Substitutions in a minibinder designed against a LuxR family regulator

The target is a LuxR family transcriptional regulator from Paenibacillaceae.

Target sequence: MNKQTSFSVEIKDMIRRNGSIKVLLADGDLAWQQRLAMLLESEPDIYLSNIVSTKEEAIRASAQLDVDVMILEMILNSPKRDGLDAAAEILRNKELPIIVLSSIQDPEVMVDAVVAGAVNYITKSNYMDIPVAIREAHRRQSSLHADVATIIRNEIELIKRKELHCMLTPTEKEILQLIGLGYRQTIIRELLGITSNTLKSHVRHITRKFDTRSIREAAEKAKRRGLYDLHYATRFNGTEI

Starting binder sequence: GPMTSQEIFLYAREVASYAKNRLRAGARNPARIARLWQEALAVLNAFPDGALSDEEKLRRVRSVAERLQ

Co-folded model of the target and the binder:
């Protein structure tokens, strides 16, 4: 039986007048849909406009409905994180605050969600914090949930460090570390057993990789991204100054 | 045929939403509307477990809807 004709028209008129926050929920798990619906319907200023279960429904509903905030799971109807794909597609076409609410606690997944454009990531163990997150997102004043903020920051730092190490050859890393420790290029050539021309070639490649004008600037960028090891100096038998 | 459990759930959600928005819009008898809102929420809360049959859930939601009209 579909009663939406009478109530839904009156609800929409009331919501337009009272300024309730219109929310779209996308989650493929029926029990979680019900749990979140109960939570949101207990909040006087939140209107749950629709509940959808698939990536395709989420994209369609976000385009067709006038919603203020979207709550989105990372896995909807495919184990390949189709919720992340949905977020990317929706945000390509529309400015819509998306809060991820997920059982997934993998730091890389959290970072991927934020990179895709999610304004917040909340684990399902903290689902009671969703109404506050909705209000923050509606005001365009979202901050990452306290439980995940440190995890996400640490993972970003690790990702940037790994990218730096993969980007650089072993010799380029050694040159950058020695520059960062204050060694002059004449000493570096002696320590590494390379010619002036070889060092010049490495310096050119390094400055291109960092998009800098000088090797010293590149070394400063590398230091900020965690290239240097506290024990590097002992590798060269105590000659660190 | 008979409503599915999910159809009953979506109806209960609509009724709860109607009650709360009437209260937020300044209903004449706010204590009565707030009580009806809580009754609709109680039906929604029954879905996570099997405490009530679907027939009983539907009966209760229909009762709330009639009293809201």

All structures and binding effects described here are computational predictions rather than measurements.

N45R, in helix 2, is predicted to render the binder more potent at binding the target. Like the asparagine it replaces, the arginine rests against target M38, and its longer aliphatic stem may cover the methionine better. Binder Q6 also gains a hydrogen bond to target Q34. This variant becomes the parent sequence.

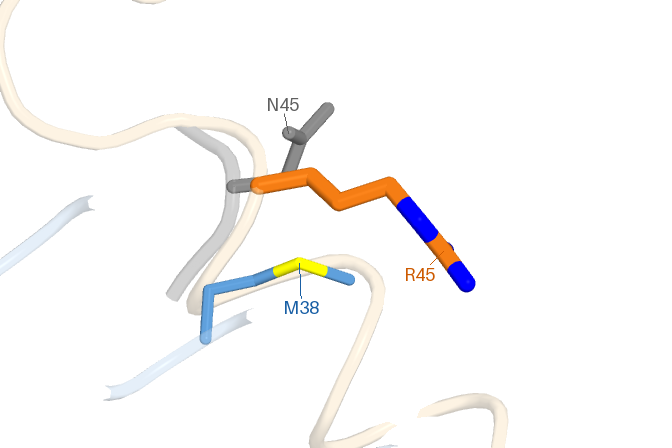
N45R beside target M38, with the old side chain gray, the new one orange and target residues blue, as in all close-ups. The close-ups each come from a single predicted structure, whose polar contacts are dashed; the text follows the consensus of the predictions, so the two can differ.

In terms of predicted binding, R13F in helix 1 is a large step backward from the parent sequence. The arginine forms a salt bridge with target E41 and a hydrogen bond to the backbone of target L48. Phenylalanine packs against target A37, E41 and L48 but can make neither polar interaction. New hydrogen bonds elsewhere apparently fail to compensate, and R13 is kept.

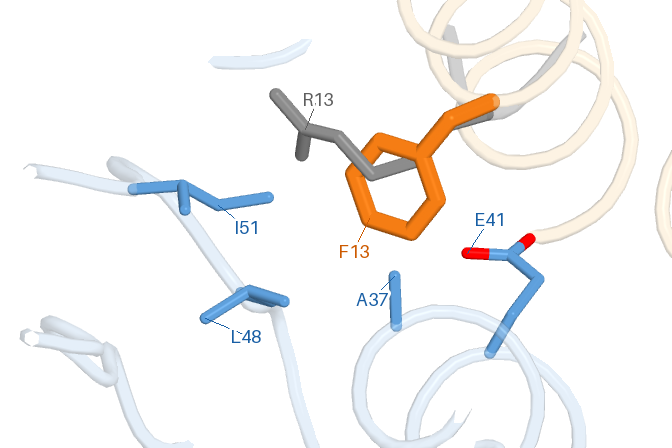
R13F with target A37, E41, L48 and I51.

For binding to the target, W37I in helix 2 is computed to be strongly detrimental. The tryptophan lies against target S42 and P44 and donates a hydrogen bond to the backbone of target E41, whereas the variant cannot be placed reliably on the target. Isoleucine has neither the broad ring nor its NH donor, and either loss could be responsible. W37 stays.

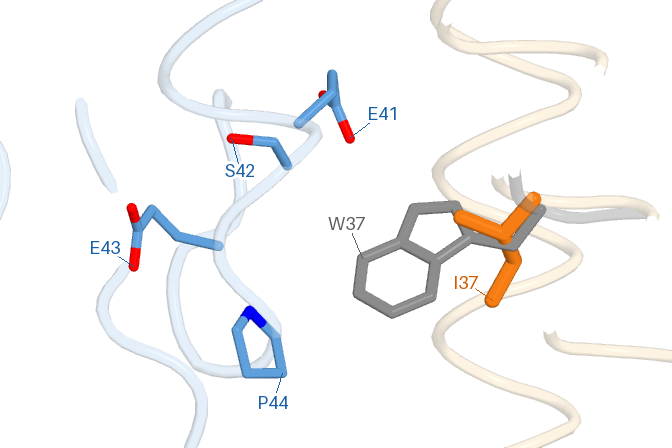
W37I overlaid on the parent pose, with target E41, S42, E43 and P44.

Within the binder, the combination of E7H, E14P and F47Y sharply decreases predicted affinity. In the parent sequence, E7 has no consistent target contact, E14 touches target Q4, F7 and S8 and hydrogen-bonds to the S8 backbone, and F47 meets target Q34. The variant has no dependable binding mode and is discarded. A proline inside helix 1 plausibly disrupts its backbone, although the substitutions are not tested separately.

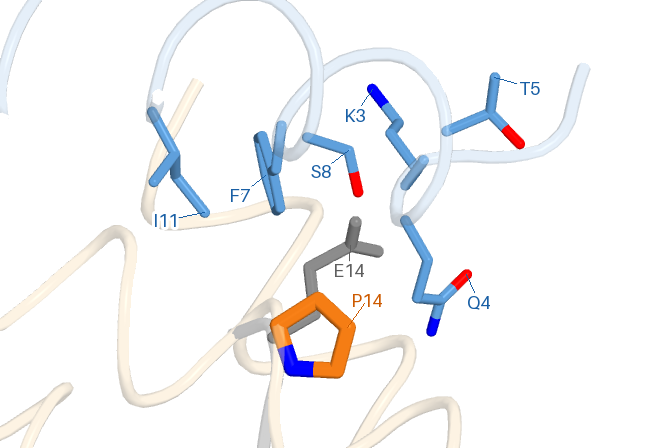
E14P with target K3, Q4, T5, F7, S8 and I11.

Y11F, in helix 1, is expected to leave the binder about as potent as before. Both rings rest on target Q4, suggesting that the tyrosine hydroxyl contributes little. The parent sequence is unchanged.

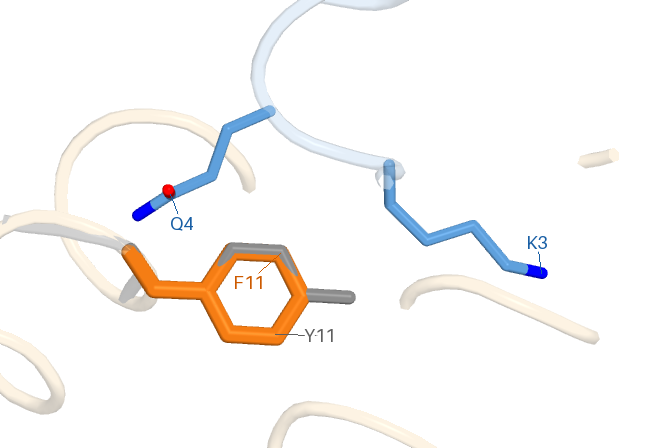
Y11F with target K3 and Q4.

Taken together, R13W, K20P and F47M are a major setback for modelled binding. They remove the salt bridges that binder R13 and K20 make with target E41, along with the F47 ring next to target Q34. The lysine also donates hydrogen bonds to the target backbone at L40, E41, E43 and I46, which proline cannot do. No convincing complex emerges, and the variant is dropped. Blame cannot be apportioned, though the result agrees with that of R13F.

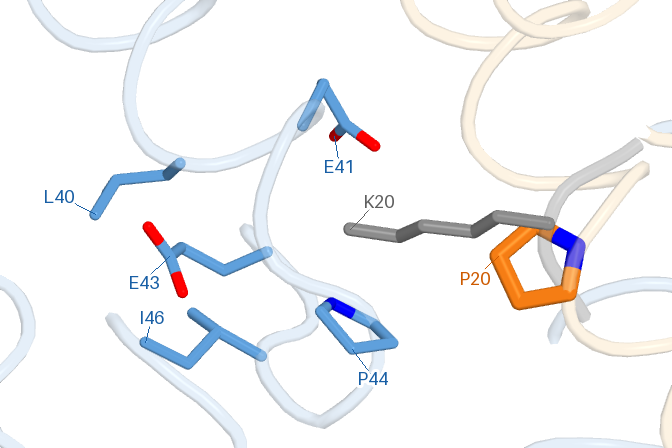
K20P overlaid on the parent pose, with target L40, E41, E43, P44 and I46.

For predicted binding, the set F9Y, S17E and P48F is highly detrimental. In the parent sequence, F9 lies on target Q34 and A37, S17 grazes target I11, E41 and Y47, and the loop residue P48 touches target A31. The variant's position on the target is uncertain. A glutamate near target E41 might be repelled, but either aromatic substitution could also crowd the interface. None is retained.

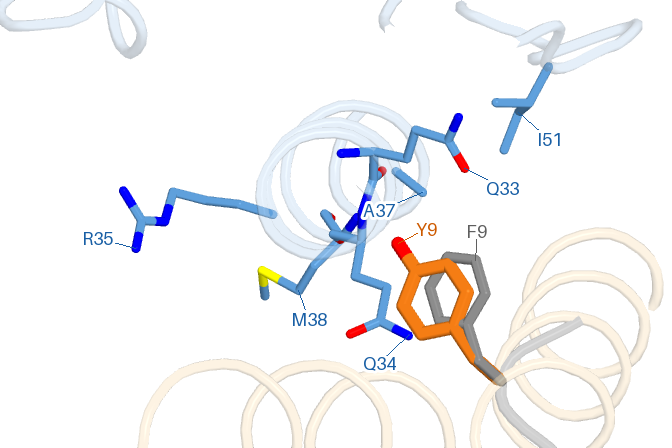
F9Y overlaid on the parent pose, with target Q33, Q34, R35, A37, M38 and I51.

The Q6L change, early in helix 1, decreases the binder's computed affinity. Glutamine packs against target L30 and hydrogen-bonds to target Q34, while leucine loses that bond and only brushes L30. A polar amide appears to suit this site better than a purely hydrophobic group, and Q6 remains.

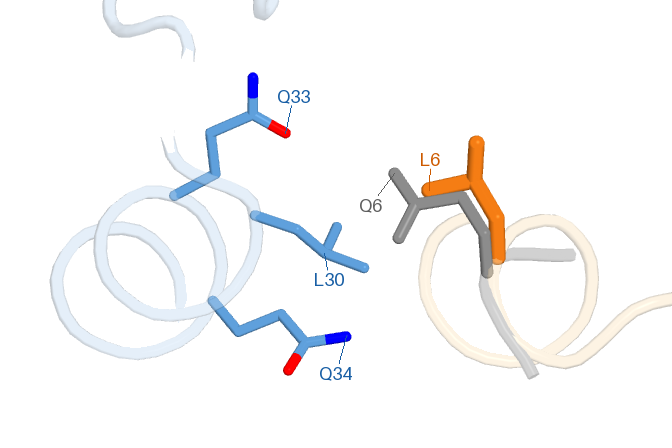
Q6L with target L30, Q33 and Q34.

S17A, in helix 1, is predicted to render the binder neither more nor less potent. The serine's glancing contacts give way to alanine packing against target Y47, and binder N21 picks up a contact with target I15. The hydroxyl seems dispensable, but the added packing brings no clear gain, so the parent sequence keeps S17.

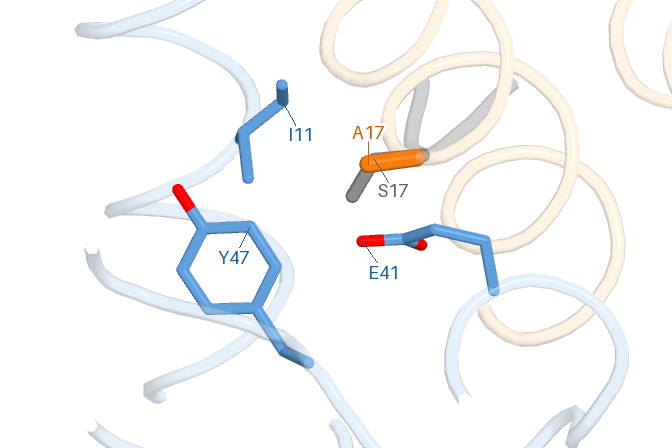
S17A with target I11, E41 and Y47.

In terms of expected binding, R45K is neither a gain nor a loss relative to the parent sequence. Lysine lies against target M38 just as arginine does. This suggests that their shared features, a long stem and a positive charge, matter more than the guanidinium group itself. R45 is retained.

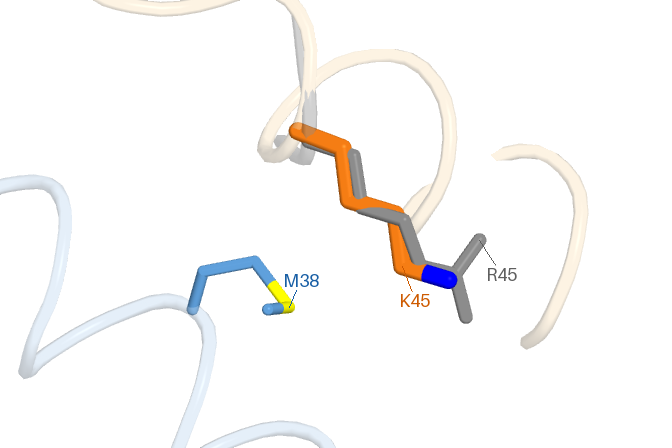
R45K beside target M38.

R24L, late in helix 1, is computed to be very detrimental to binding. The arginine packs against target N18 and D45 and hydrogen-bonds to target S20 and the N18 backbone, whereas leucine reaches only target P44. Binder R13 also loses its salt bridge to target E41, and binder K20 loses its hydrogen bond to the target L40 backbone. R24 may thus help to seat the whole helix, and it is kept.

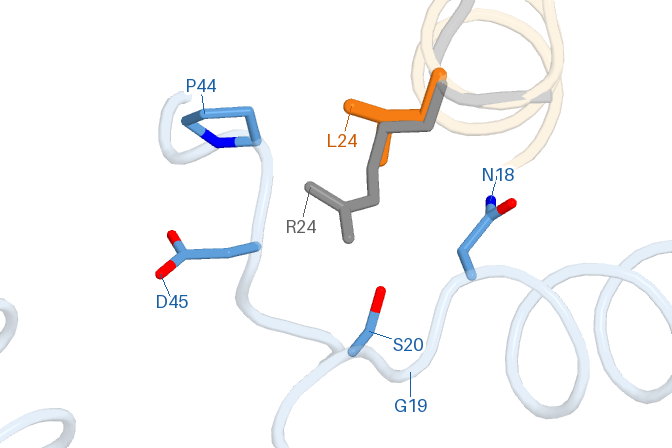
R24L with target N18, G19, S20, P44 and D45.

Within helix 1 of the binder, Y18M greatly decreases predicted affinity. The tyrosine spreads across target F7, E10, I11 and M14, a largely hydrophobic helical surface. Methionine makes no lasting contact, the binder shifts, and binder Y11 and E14 lose contacts as well. A broad, rigid ring probably fits this surface better than a flexible chain. Y18 stays.

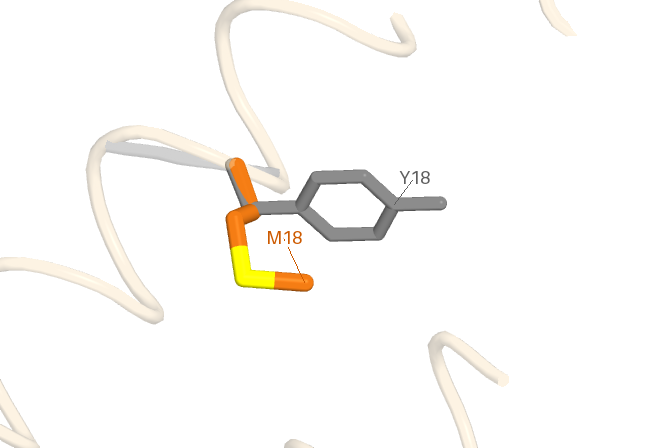
Y18M, with the parent binder overlaid on the variant's pose and no target residue close enough to draw.

K20E, R22S and L41I together are expected to render the binder far less potent. In the parent sequence, R22 rests on target M14 and L41 on target E41 and S42. The variant yields no trustworthy pose and is set aside. K20E is a likely contributor, since it puts a negative charge where lysine engages target E41 and nearby backbone carbonyls, but its effect is not isolated.

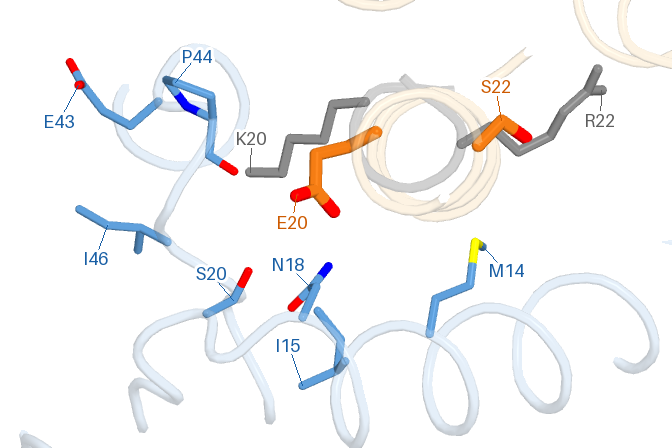
K20E and R22S overlaid on the parent pose, with target M14, I15, N18, S20, E43, P44 and I46.

In terms of modelled binding, Y11F, R24W and Q69R jointly fall far behind the parent sequence. Tryptophan packs against target N18, P44 and D45 without reproducing the hydrogen bonds of R24. The binder's terminal residue leaves target F7 and, as arginine, lies close to the like-charged target K3. Y11F adds a contact with target F7 and is about neutral alone, so the other two substitutions are the likelier causes. None is carried forward.

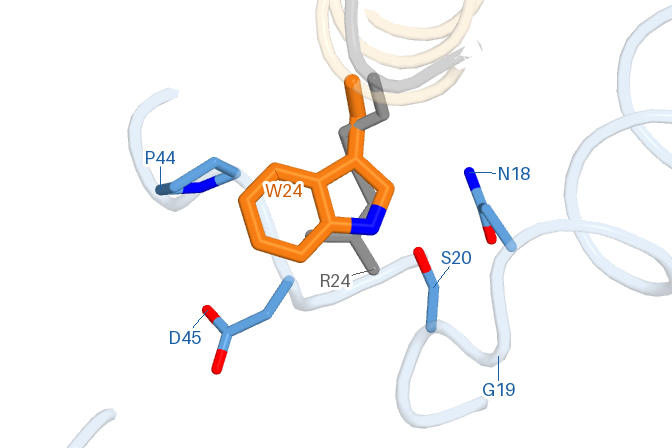
R24W with target N18, G19, S20, P44 and D45.

For binding to the target, L10E in helix 1 is predicted to be beneficial. Neither side chain touches the target consistently, so the contacts do not explain the gain. An effect on the binder's own helix or overall charge is possible. This variant becomes the parent sequence.

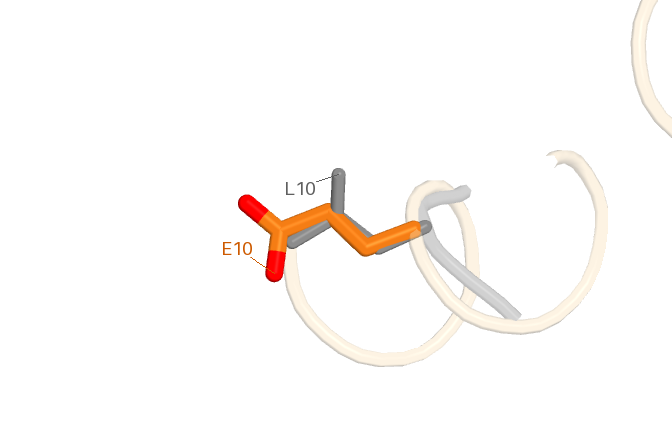
L10E, with no target residue close enough to draw.

Within helix 1, the combination of Q6N, E14R and R22Y increases the binder's computed affinity. Asparagine preserves the hydrogen bond to target Q34 and adds packing against target L30, while tyrosine takes over the contact with target M14. R14 only skims target S8, giving up the glutamate's hydrogen bond there and its contact with target F7. Elsewhere, binder Y18 gains a hydrogen bond to target E10 and binder A25 meets target M14, although Y18 leaves target I11 and binder N21 leaves M14. No single substitution can be credited, and all three are adopted.

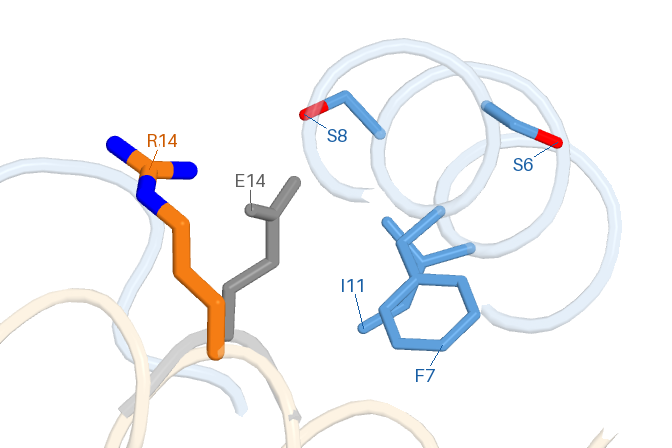
E14R with target S6, F7, S8 and I11.

The best design overall carries Q6N, L10E, E14R, R22Y and N45R. It is predicted to bind far better than the starting binder, with a confidently modelled interface.

Final binder sequence: GPMTSNEIFEYARRVASYAKNYLRAGARNPARIARLWQEALAVLRAFPDGALSDEEKLRRVRSVAERLQ

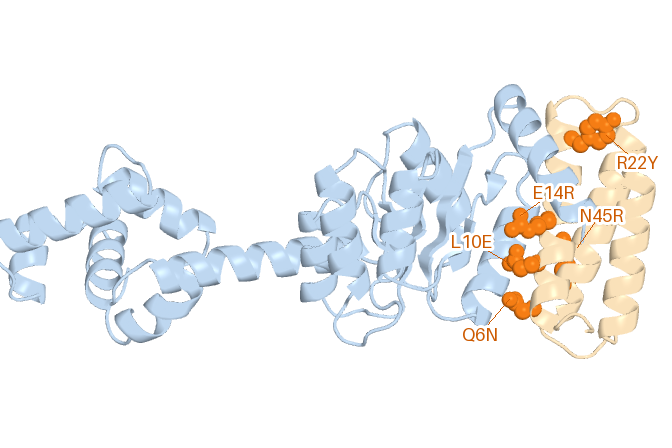
The final complex, with the target pale blue, the binder pale orange and side chains that differ from the start shown as orange spheres.

For this target, the predictions favor a binder whose first helix presents long, positively charged hydrogen-bond donors. Binder R13 and K20 pair with target E41 and nearby backbone, while binder R24 engages target N18 and S20. The evidence is direct for R13 and R24, but comes only from combined substitutions for K20. Large aromatics with polar groups are favored at binder Y18, over target F7, E10 and M14, and at binder W37, beside target E41, S42 and P44.

Toward the edges, the predictions favor an amide at binder position 6 facing target Q34, and arginine or lysine at position 45 over target M38. Glutamate is preferred to leucine at position 10 for unclear reasons, while position 11 accepts tyrosine or phenylalanine and position 17 serine or alanine. The main changes to avoid are exchanging the charged anchors for hydrophobic residues and replacing Y18 or W37 with smaller, nonaromatic side chains. More tentatively, the predictions also disfavor proline within helix 1, acidic residues near target E41 and a positive charge beside target K3.